The target, a putative pyridoxamine 5'-phosphate oxidase domain protein from Actinomycetota: MSVKVTSGDLKKRLDEYGNSAFVVTVDAGFKIKVVNSSIFLEGAFLICTPGQGTLSNLKHNRSVTLIFQPHTEGGFSMIIDGDGEVLDPEEGTIKISFINGVLHRPA

The starting binder, a 116-residue nanobody: QVQLQESGGGLVQAGGSLRLSCAASGNFFFGSPVGWYRQAPGKEREFVAGIFFSIKGAADSVKGRFTISRDNAKNTVYLQMNSLKPEDTAVYYCAAQEINSQRYYWGQGTQVTVSS

Structure prediction before any mutation:
């Protein structure tokens, strides 16, 4: 069961879900890295500091998925797909350009 | 309990194409990493391509030739294999990871044979 999330919805959805999300990336061998991070909306971009491992993964695969958990058991997760770009290599900060989003709950 | 069933293998001439399918029983694939792996005789099993949400990846040896995709309505993951070479000959396995337990579920494999 899925509901589309658009870039115009991001402010409202971040207010609903809060700013904490799992940041998902992969290395060259498709080994998955998951880091919990605070997500900030600046203009049209999502900003976070997930750390050096995530930045290293982005050198091989720019795809990033953010997973915001629901507040209530059985609620919808918010899943945002985007392209990641390194902003600050020393601090481990990235900028994520929105591509697609959904609210999802297993049927 | 998740069961994975591969299909679409066979014999094909070099330069040809095949599409492998991996169907899951149950409701497993949306939130699970799914990958294709292959094993040629006398060699170790190696990663071919993977998909998790919209994140996709492929081994360097198949980049540009193989494409992974997922159809959530059919609970099926596909591997489109183009420009096949004799070195692509192997048994191809579908695998899915249950993230919470980190357990892998494997299919039985499907033979792909590429003749020159």
């Amino acid at each position: 069961m899925s509901v589309k999330v658009t870039s115009g919805d991001l402010k409202k959805r971040l207010d609903e879900y809060g700013n904490s999300a799992f940041v998902v990336t992969v290395d060259a061998g498709f080994k998955i890295k998951v880091v919990n991070s605070s997500i900030f909306l600046e203009g049209a971009f999502l900003i976070c500091t997930p750390g050096q491992g995530t930045l290293s993964n982005l050198k091989h695969n720019r795809s990033v998925t953010l997973i915001f958990q629901p507040h209530t058991e059985g609620g919808f997760s918010m899943i945002i797909d985007g392209d990641g770009e390194v902003l600050d290599p020393e601090e481990g900060t990235i900028k994520i350009s929105f591509i697609n989003g959904v609210l999802h709950r297993p049927a | 309990q998740v069961q994975l069933q591969e299909s679409g293998g066979g014999l094909v001439q070099a330069g040809g194409s095949l599409r492998l399918s991996c169907a899951a029983s149950g409701n497993f694939f949306f939130g699970s990493p799914v990958g294709w792996y292959r094993q040629a005789p006398g060699k170790e099993r190696e990663f071919v391509a993977g998909i998790f949400f919209s994140i996709k990846g492929a081994a360097d040896s198949v980049k540009g030739r193989f494409t992974i995709s997922r159809d959530n309505a059919k609970n099926t993951v596909y591997l489109q294999m183009n420009s096949l070479k004799p070195e692509d000959t192997a048994v191809y396995y579908c695998a899915a990871q249950e993230i919470n337990s980190q357990r892998y579920y494997w299919g039985q494999g499907t033979q792909v044979t590429v003749s020159s």

The site lay mostly on the target's β-strands, where Val24, Val26, Phe30, Ile32, Ile67 and Ile79 offered a hydrophobic surface alongside polar residues such as Asn61, Asp81 and His104. From the binder's CDR1 loop, Phe30 rested against target Ile79 and His104, and Pro33 against target Ile32. In CDR2, Phe52, Phe53 and Ile55 covered much of the hydrophobic surface, while Ser54 hydrogen-bonded to target Asp81 and Lys56 made a backbone hydrogen bond to target Asn61. Framework Phe47 met target Gly29 and Phe30.

Numbering is sequential along each chain and follows no antibody scheme, and every mutation was in the binder. All structures and binding outcomes here were predicted by computation, and none was measured.

The first candidate, G57Q, had stronger predicted binding than the starting design. Binder Gly57 had only grazed target Phe30 and Asn61, whereas glutamine reached target Ala28 and hydrogen-bonded to Asn61. A long polar side chain apparently suited these target loops, and this design became the running best.

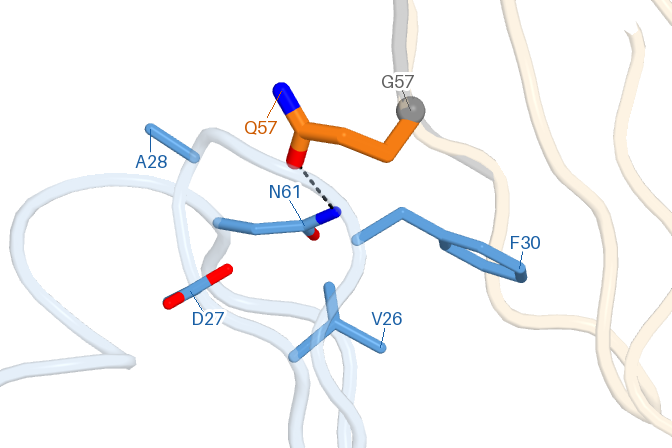
G57Q near target Ala28 and Asn61, with the old residue gray, the new one orange and target residues blue. The close-ups each come from a single predicted structure, whose polar contacts are dashed; the text follows the consensus of the predictions, so the two can differ.

G50Y with F53L made predicted binding far weaker, and both were dropped. The complex could not be modelled reliably. Tyrosine may have crowded the spot where binder Gly50 brushed target Phe30, or leucine may have been a poor substitute for the ring against target Thr65, Ile67 and Ile79.

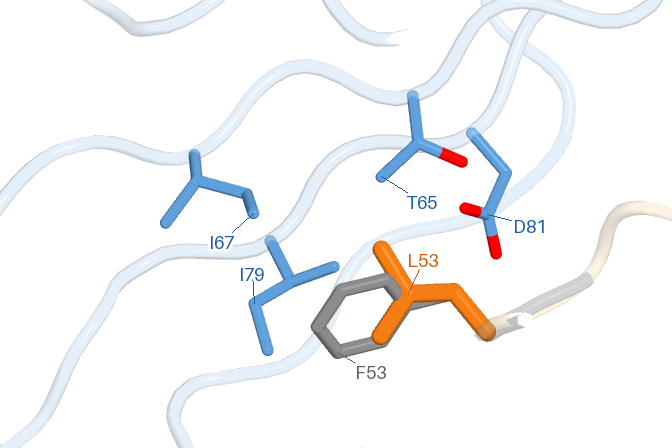
F53L laid onto the earlier design's pose, beside target Thr65, Ile67 and Ile79.

With G31F and S54R, predicted affinity increased. Binder Gly31 had made no lasting contact, but phenylalanine spread over target Ser77, Ile79 and His104. Binder Arg54 gave up serine's hydrogen bond to target Asp81, while still lying against it and also reaching target Ile99. The added aromatic surface was a plausible cause, though neither mutation was tried alone. Both were carried forward.

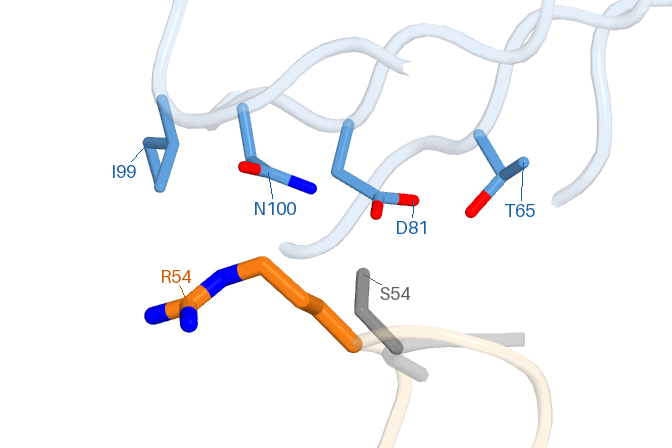
S54R beside target Asp81 and Ile99.

The candidate carrying F30T, F31L, F52L and K56L underperformed the running best in silico. Binder Thr30 scarcely reached target His104, and Leu31 kept that histidine but lost target Ser77 and Ile79. Binder residue 52 shifted from target Val24, Thr65 and Ile67 to Phe30 and Ile32. The backbone hydrogen bond at binder position 56 survived, so removing three rings was the likelier problem.

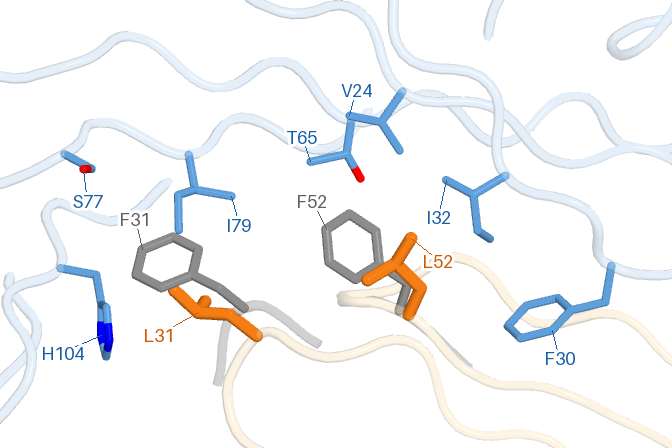
F52L and F31L among target Val24, Phe30, Ile32, Ile79 and His104.

Combining F31Y, R54I, I55S and K56R gave much lower predicted affinity. Binder Ile55 had nestled against target Val24, Val26 and Ser63, and serine exchanged all three for a hydrogen bond to target Asn61. Binder position 56 meanwhile lost its backbone bond to that asparagine, and Tyr31 missed target Ser77. One polar contact probably could not repay the lost hydrophobic burial.

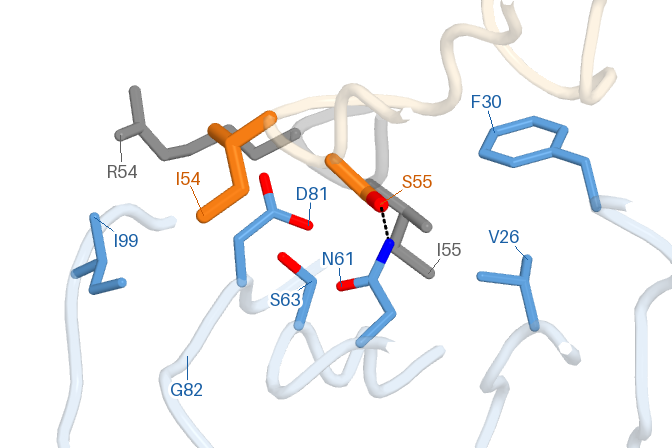
I55S and R54I with target Val26, Asn61, Ser63 and Asp81.

Next came S32Y, Q57Y, I99L and Q102G, and predicted affinity decreased sharply. In the running best, binder Gln57 touched target Ala28, binder Ile99 lay on target Val24, Ile32 and Val34, and the other two positions had no consistent partner. The candidate yielded no trustworthy binding arrangement, so contacts could not identify the cause.

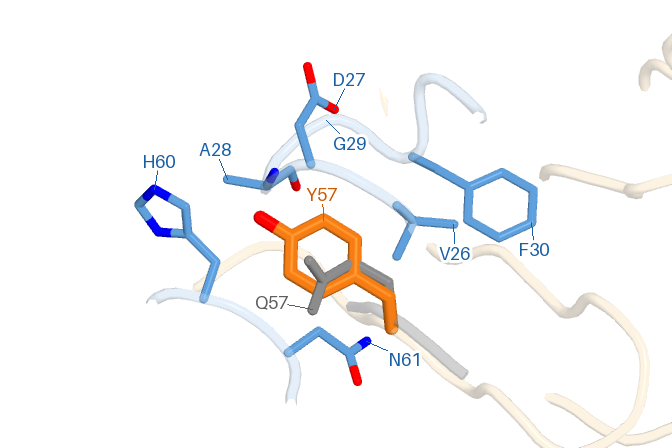
Q57Y superimposed on the earlier design's pose, near target Ala28, His60 and Asn61.

Predicted binding was also far weaker for the mutations that followed only in the sense of the whole set, R54Q, I55L, K56N and I99L, taken together. Binder Leu55 traded target Val24 for Phe30, Asn56 lost the backbone hydrogen bond to target Asn61, and binder Leu99 merely skimmed the surface. Binder Gln54 gained a backbone hydrogen bond to target Asp81, which apparently did not compensate.

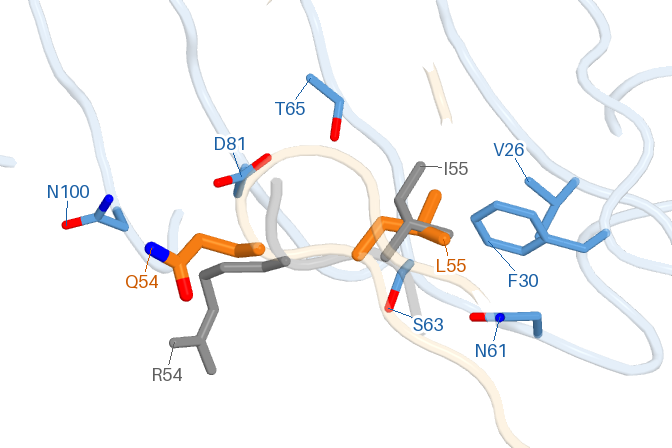
I55L and R54Q near target Val26, Phe30, Ser63 and Asp81.

R54Q alone left predicted affinity about the same. Glutamine stayed against target Asp81 and let go of target Ile99, suggesting that neither that contact nor arginine's positive charge mattered much. The running best kept Arg54.

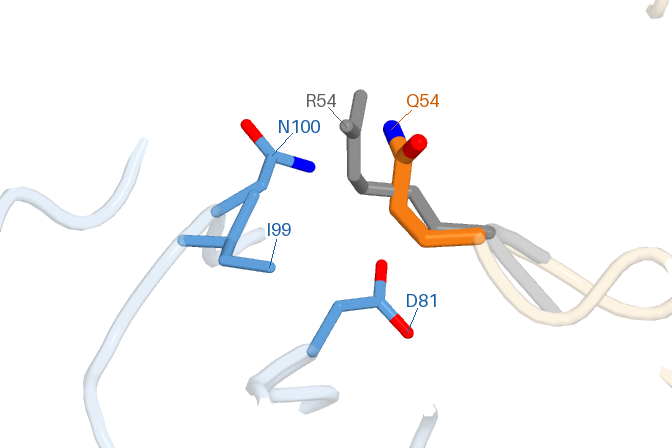
R54Q beside target Asp81, Ile99 and Asn100.

I99L alone performed on a par with the running best in silico and was not adopted. Leucine retained target Val34 while losing Val24 and Ile32. Since this mutation and R54Q were each tolerated, their earlier combination with I55L and K56N probably suffered from those two, or from effects that arose only together.

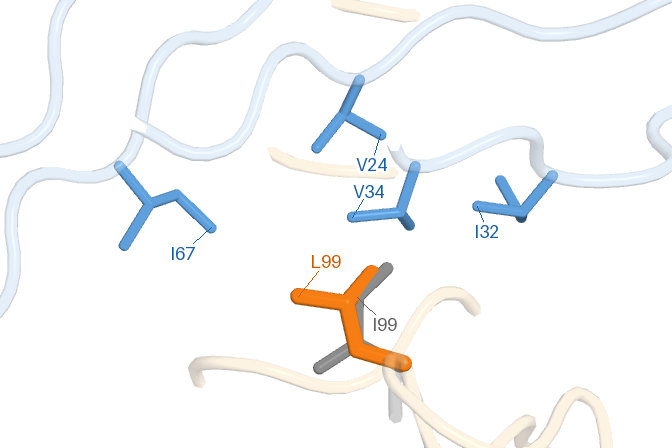
I99L facing target Val24, Ile32 and Val34.

N27M, V34L, I51T and Q57V together lowered predicted affinity greatly. Binder Val57 turned from target Ala28 to Val26 and Phe30, while the other three positions still had little or no target contact. Nearby, binder Phe52 lost target Thr65 and binder Ile55 lost target Val24. The mutations may have disturbed how CDR2 was supported and presented.

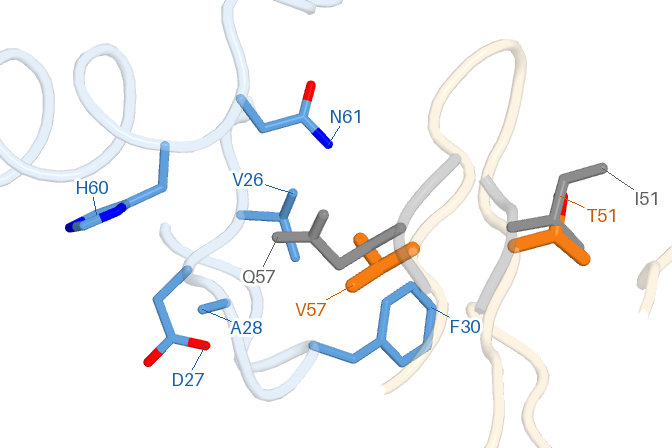
Q57V and I51T with target Val26, Ala28 and Phe30.

The single mutation P33E made predicted binding much weaker. Proline had fitted against target Phe30 and Ile32, and glutamate kept only Ile32. Placing a charge against hydrophobic side chains is generally costly, and losing proline's rigid ring may also have loosened CDR1.

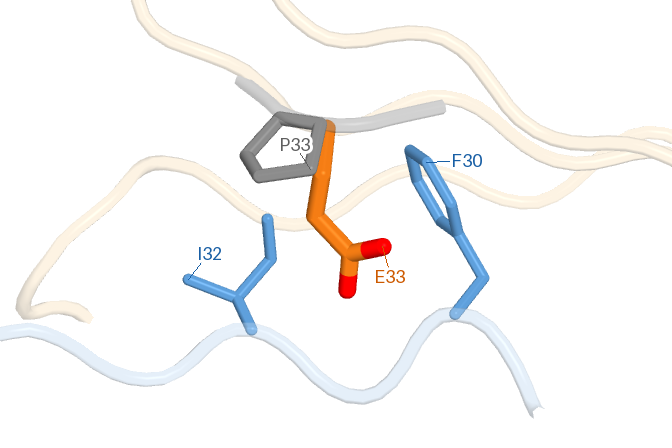
P33E next to target Phe30 and Ile32.

With Q57E, predicted binding was essentially unchanged. Glutamate kept the contact with target Ala28 and formed hydrogen bonds to target His60 and Asn61. Those bonds may only have offset the cost of stripping water from a carboxylate. Gln57 stayed in the binder.

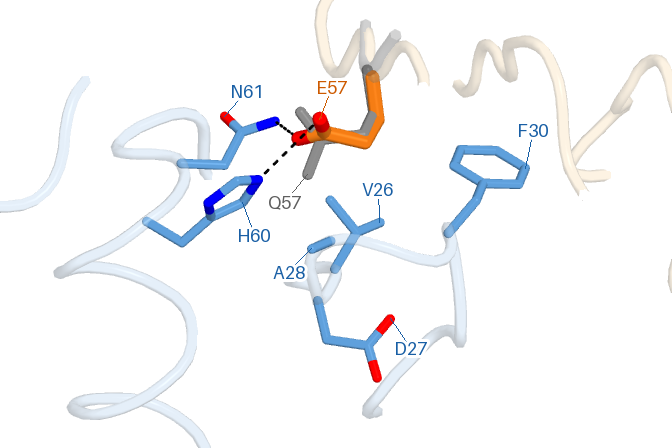
Q57E near target Ala28, His60 and Asn61.

A candidate with F30I, I51V, R54Y and I55N underperformed by a wide margin in silico. Binder Asn55 hydrogen-bonded to target Asn61 but abandoned target Val24 and Val26, and binder Lys56 lost its backbone bond. This echoed the candidate containing I55S, and a new hydrogen bond from binder Tyr54 to target Asn100 did not appear to make up for it.

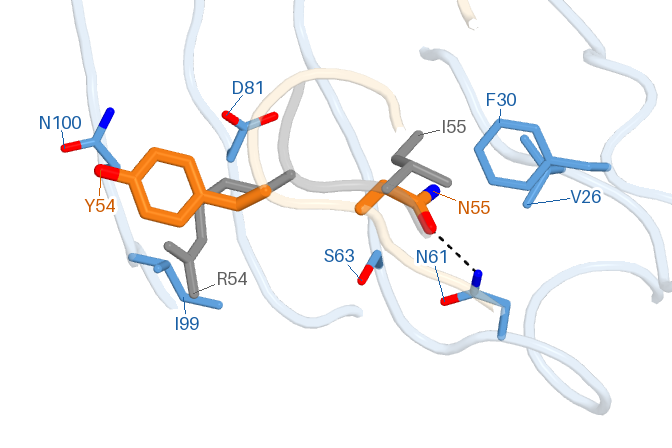
I55N and R54Y among target Val26, Asn61, Asp81 and Asn100.

For G35M, F52Y, I55Q and Q57M, predicted affinity was far lower. Binder Met35, Tyr52 and Met57 all gained contact with target Phe30. However, binder Gln55 left the two target valines for Asn61, and the backbone bond from binder Lys56 vanished again. The recurring pattern suggested that polar residues at binder position 55 sacrificed both packing and the neighboring bond.

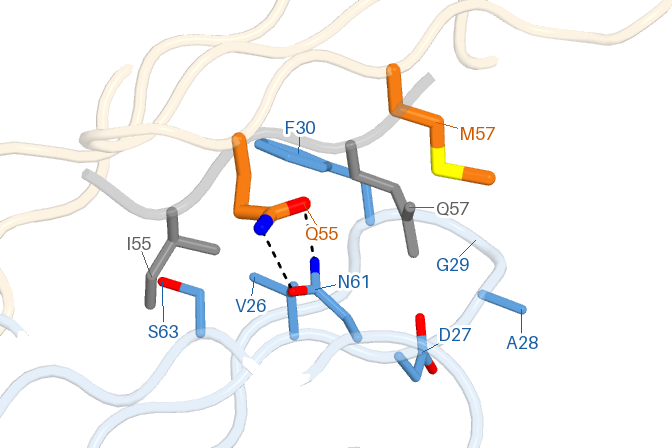
I55Q and Q57M beside target Ala28, Phe30, Asn61 and Ser63.

V34I made no appreciable difference to predicted affinity. Either side chain only brushed target Phe30, so the extra carbon seemed to add nothing to the interface. The binder kept Val34.

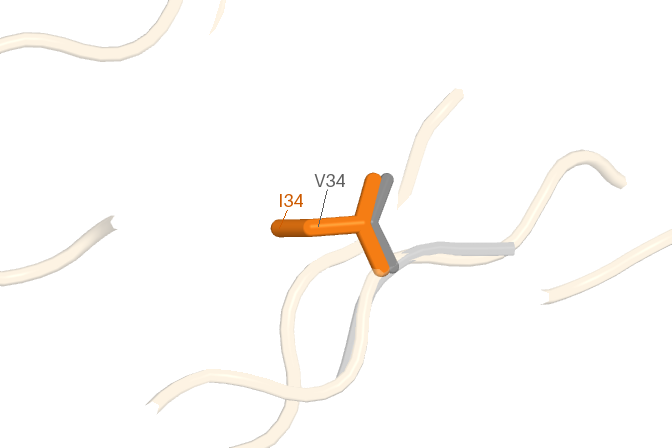
V34I, with no target residue near enough to be drawn.

The combination of F28S, A58Y, I99L and N100L outperformed the running best in silico and replaced it. Binder Asn100 had lacked a steady partner, whereas leucine settled against target Phe22. Binder Leu99 held target Val24 and Val34 but lost Ile32, and binder positions 28 and 58 stayed off the interface. The new hydrophobic pairing was the most visible explanation, although N100L was never isolated.

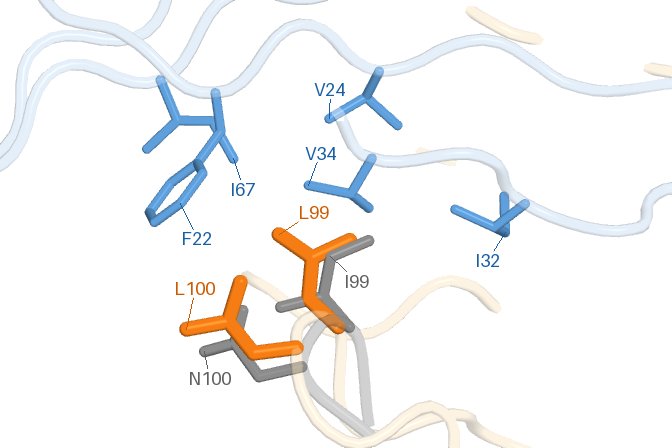
I99L and N100L with target Phe22, Val24 and Val34.

On that background, F53Y, R54G, Q57M and L99Y decreased predicted affinity. Binder Tyr53 kept target Thr65 and Ile79, but Gly54 replaced packing against target Asp81 and Ile99 with a backbone hydrogen bond to Asp81. Binder Met57 lacked the hydrogen bond that glutamine now made to the backbone of target Asp27, and binder Tyr99 swapped target Val24 for Ile67. Several small losses may have added up.

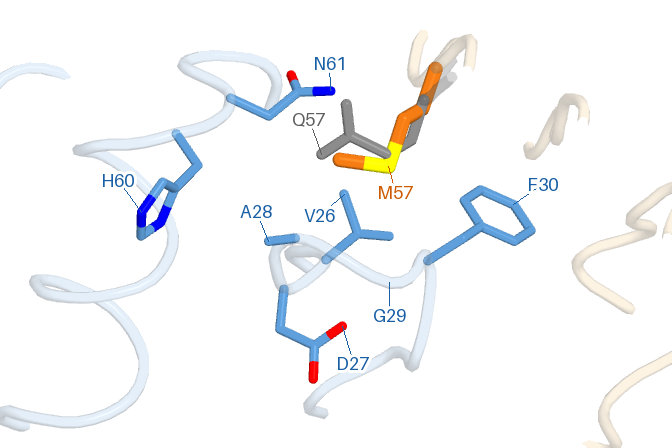
Q57M near target Asp27, Ala28 and Phe30.

F30L, F31L, P33F and I55V gave far weaker predicted binding, with no dependable model of the complex. Previously, the binder's two rings had shared target Ile79 and His104, Pro33 had met target Phe30 and Ile32, and Ile55 had covered target Val24, Val26, Ser63 and Val64. Every replacement was hydrophobic, suggesting that size and shape mattered too.

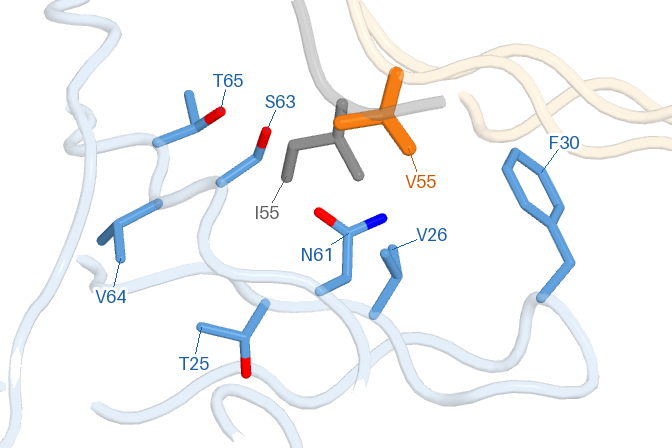
I55V beside target Val26, Ser63 and Val64.

With F30S and Q57H, predicted affinity decreased steeply. Binder Ser30 hydrogen-bonded to target His104 but lost target Ile79, and binder Leu99 slipped off target Val24. Binder His57 engaged the target widely, with hydrogen bonds to Asn61 and the backbones of Asp27 and Ala28. The contacts did not readily explain so large a drop, though the missing phenyl ring was a reasonable suspect.

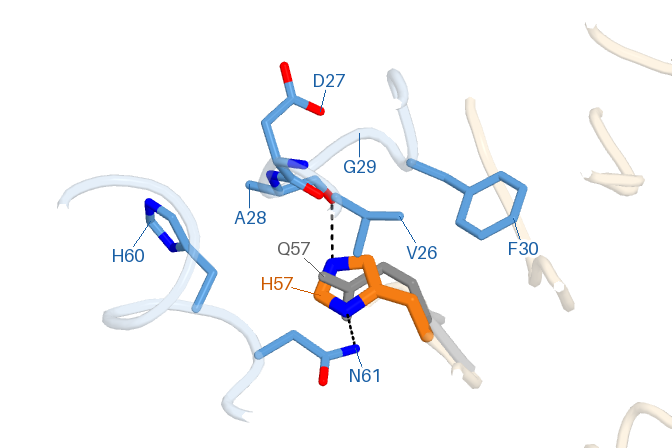
Q57H among target Asp27, Ala28, Phe30, His60 and Asn61.

The best design overall carried F28S, G31F, S54R, G57Q, A58Y, I99L and N100L. Its predicted binding was far stronger than that of the starting nanobody, and its interface was modelled with confidence.

Its sequence: QVQLQESGGGLVQAGGSLRLSCAASGNSFFFSPVGWYRQAPGKEREFVAGIFFRIKQYADSVKGRFTISRDNAKNTVYLQMNSLKPEDTAVYYCAAQELLSQRYYWGQGTQVTVSS

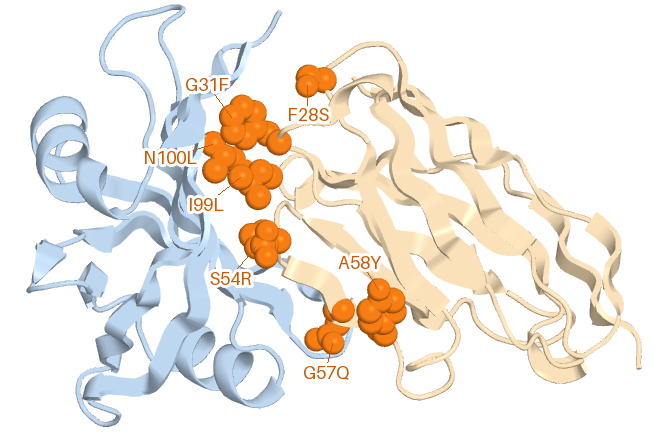
The final complex, with the target pale blue, the binder pale orange and side chains that differ from the start as orange spheres.

The predictions favored well-fitted hydrophobic coverage of the target's strands by all three binder loops. In CDR1, that meant phenylalanines at 30 and 31 over target Ile79 and His104, and Pro33 against target Phe30 and Ile32. In CDR2, it meant aromatic rings at 52 and 53 around target Thr65, and Ile55 on target Val24 and Val26. In CDR3, it meant aliphatic side chains at 99 and 100, facing target Val34 and Phe22. Most of these preferences were inferred from mutations made in groups.

The binder's polar contacts allowed more latitude. Arginine or glutamine served at 54, and glutamine or glutamate at 57, while every running best preserved the backbone bond from position 56 to target Asn61. The predictions argued against glutamate at binder position 33 and, less directly, against polar residues at 55, smaller replacements for the interface phenylalanines, and hydrogen bonds gained at the expense of hydrophobic packing.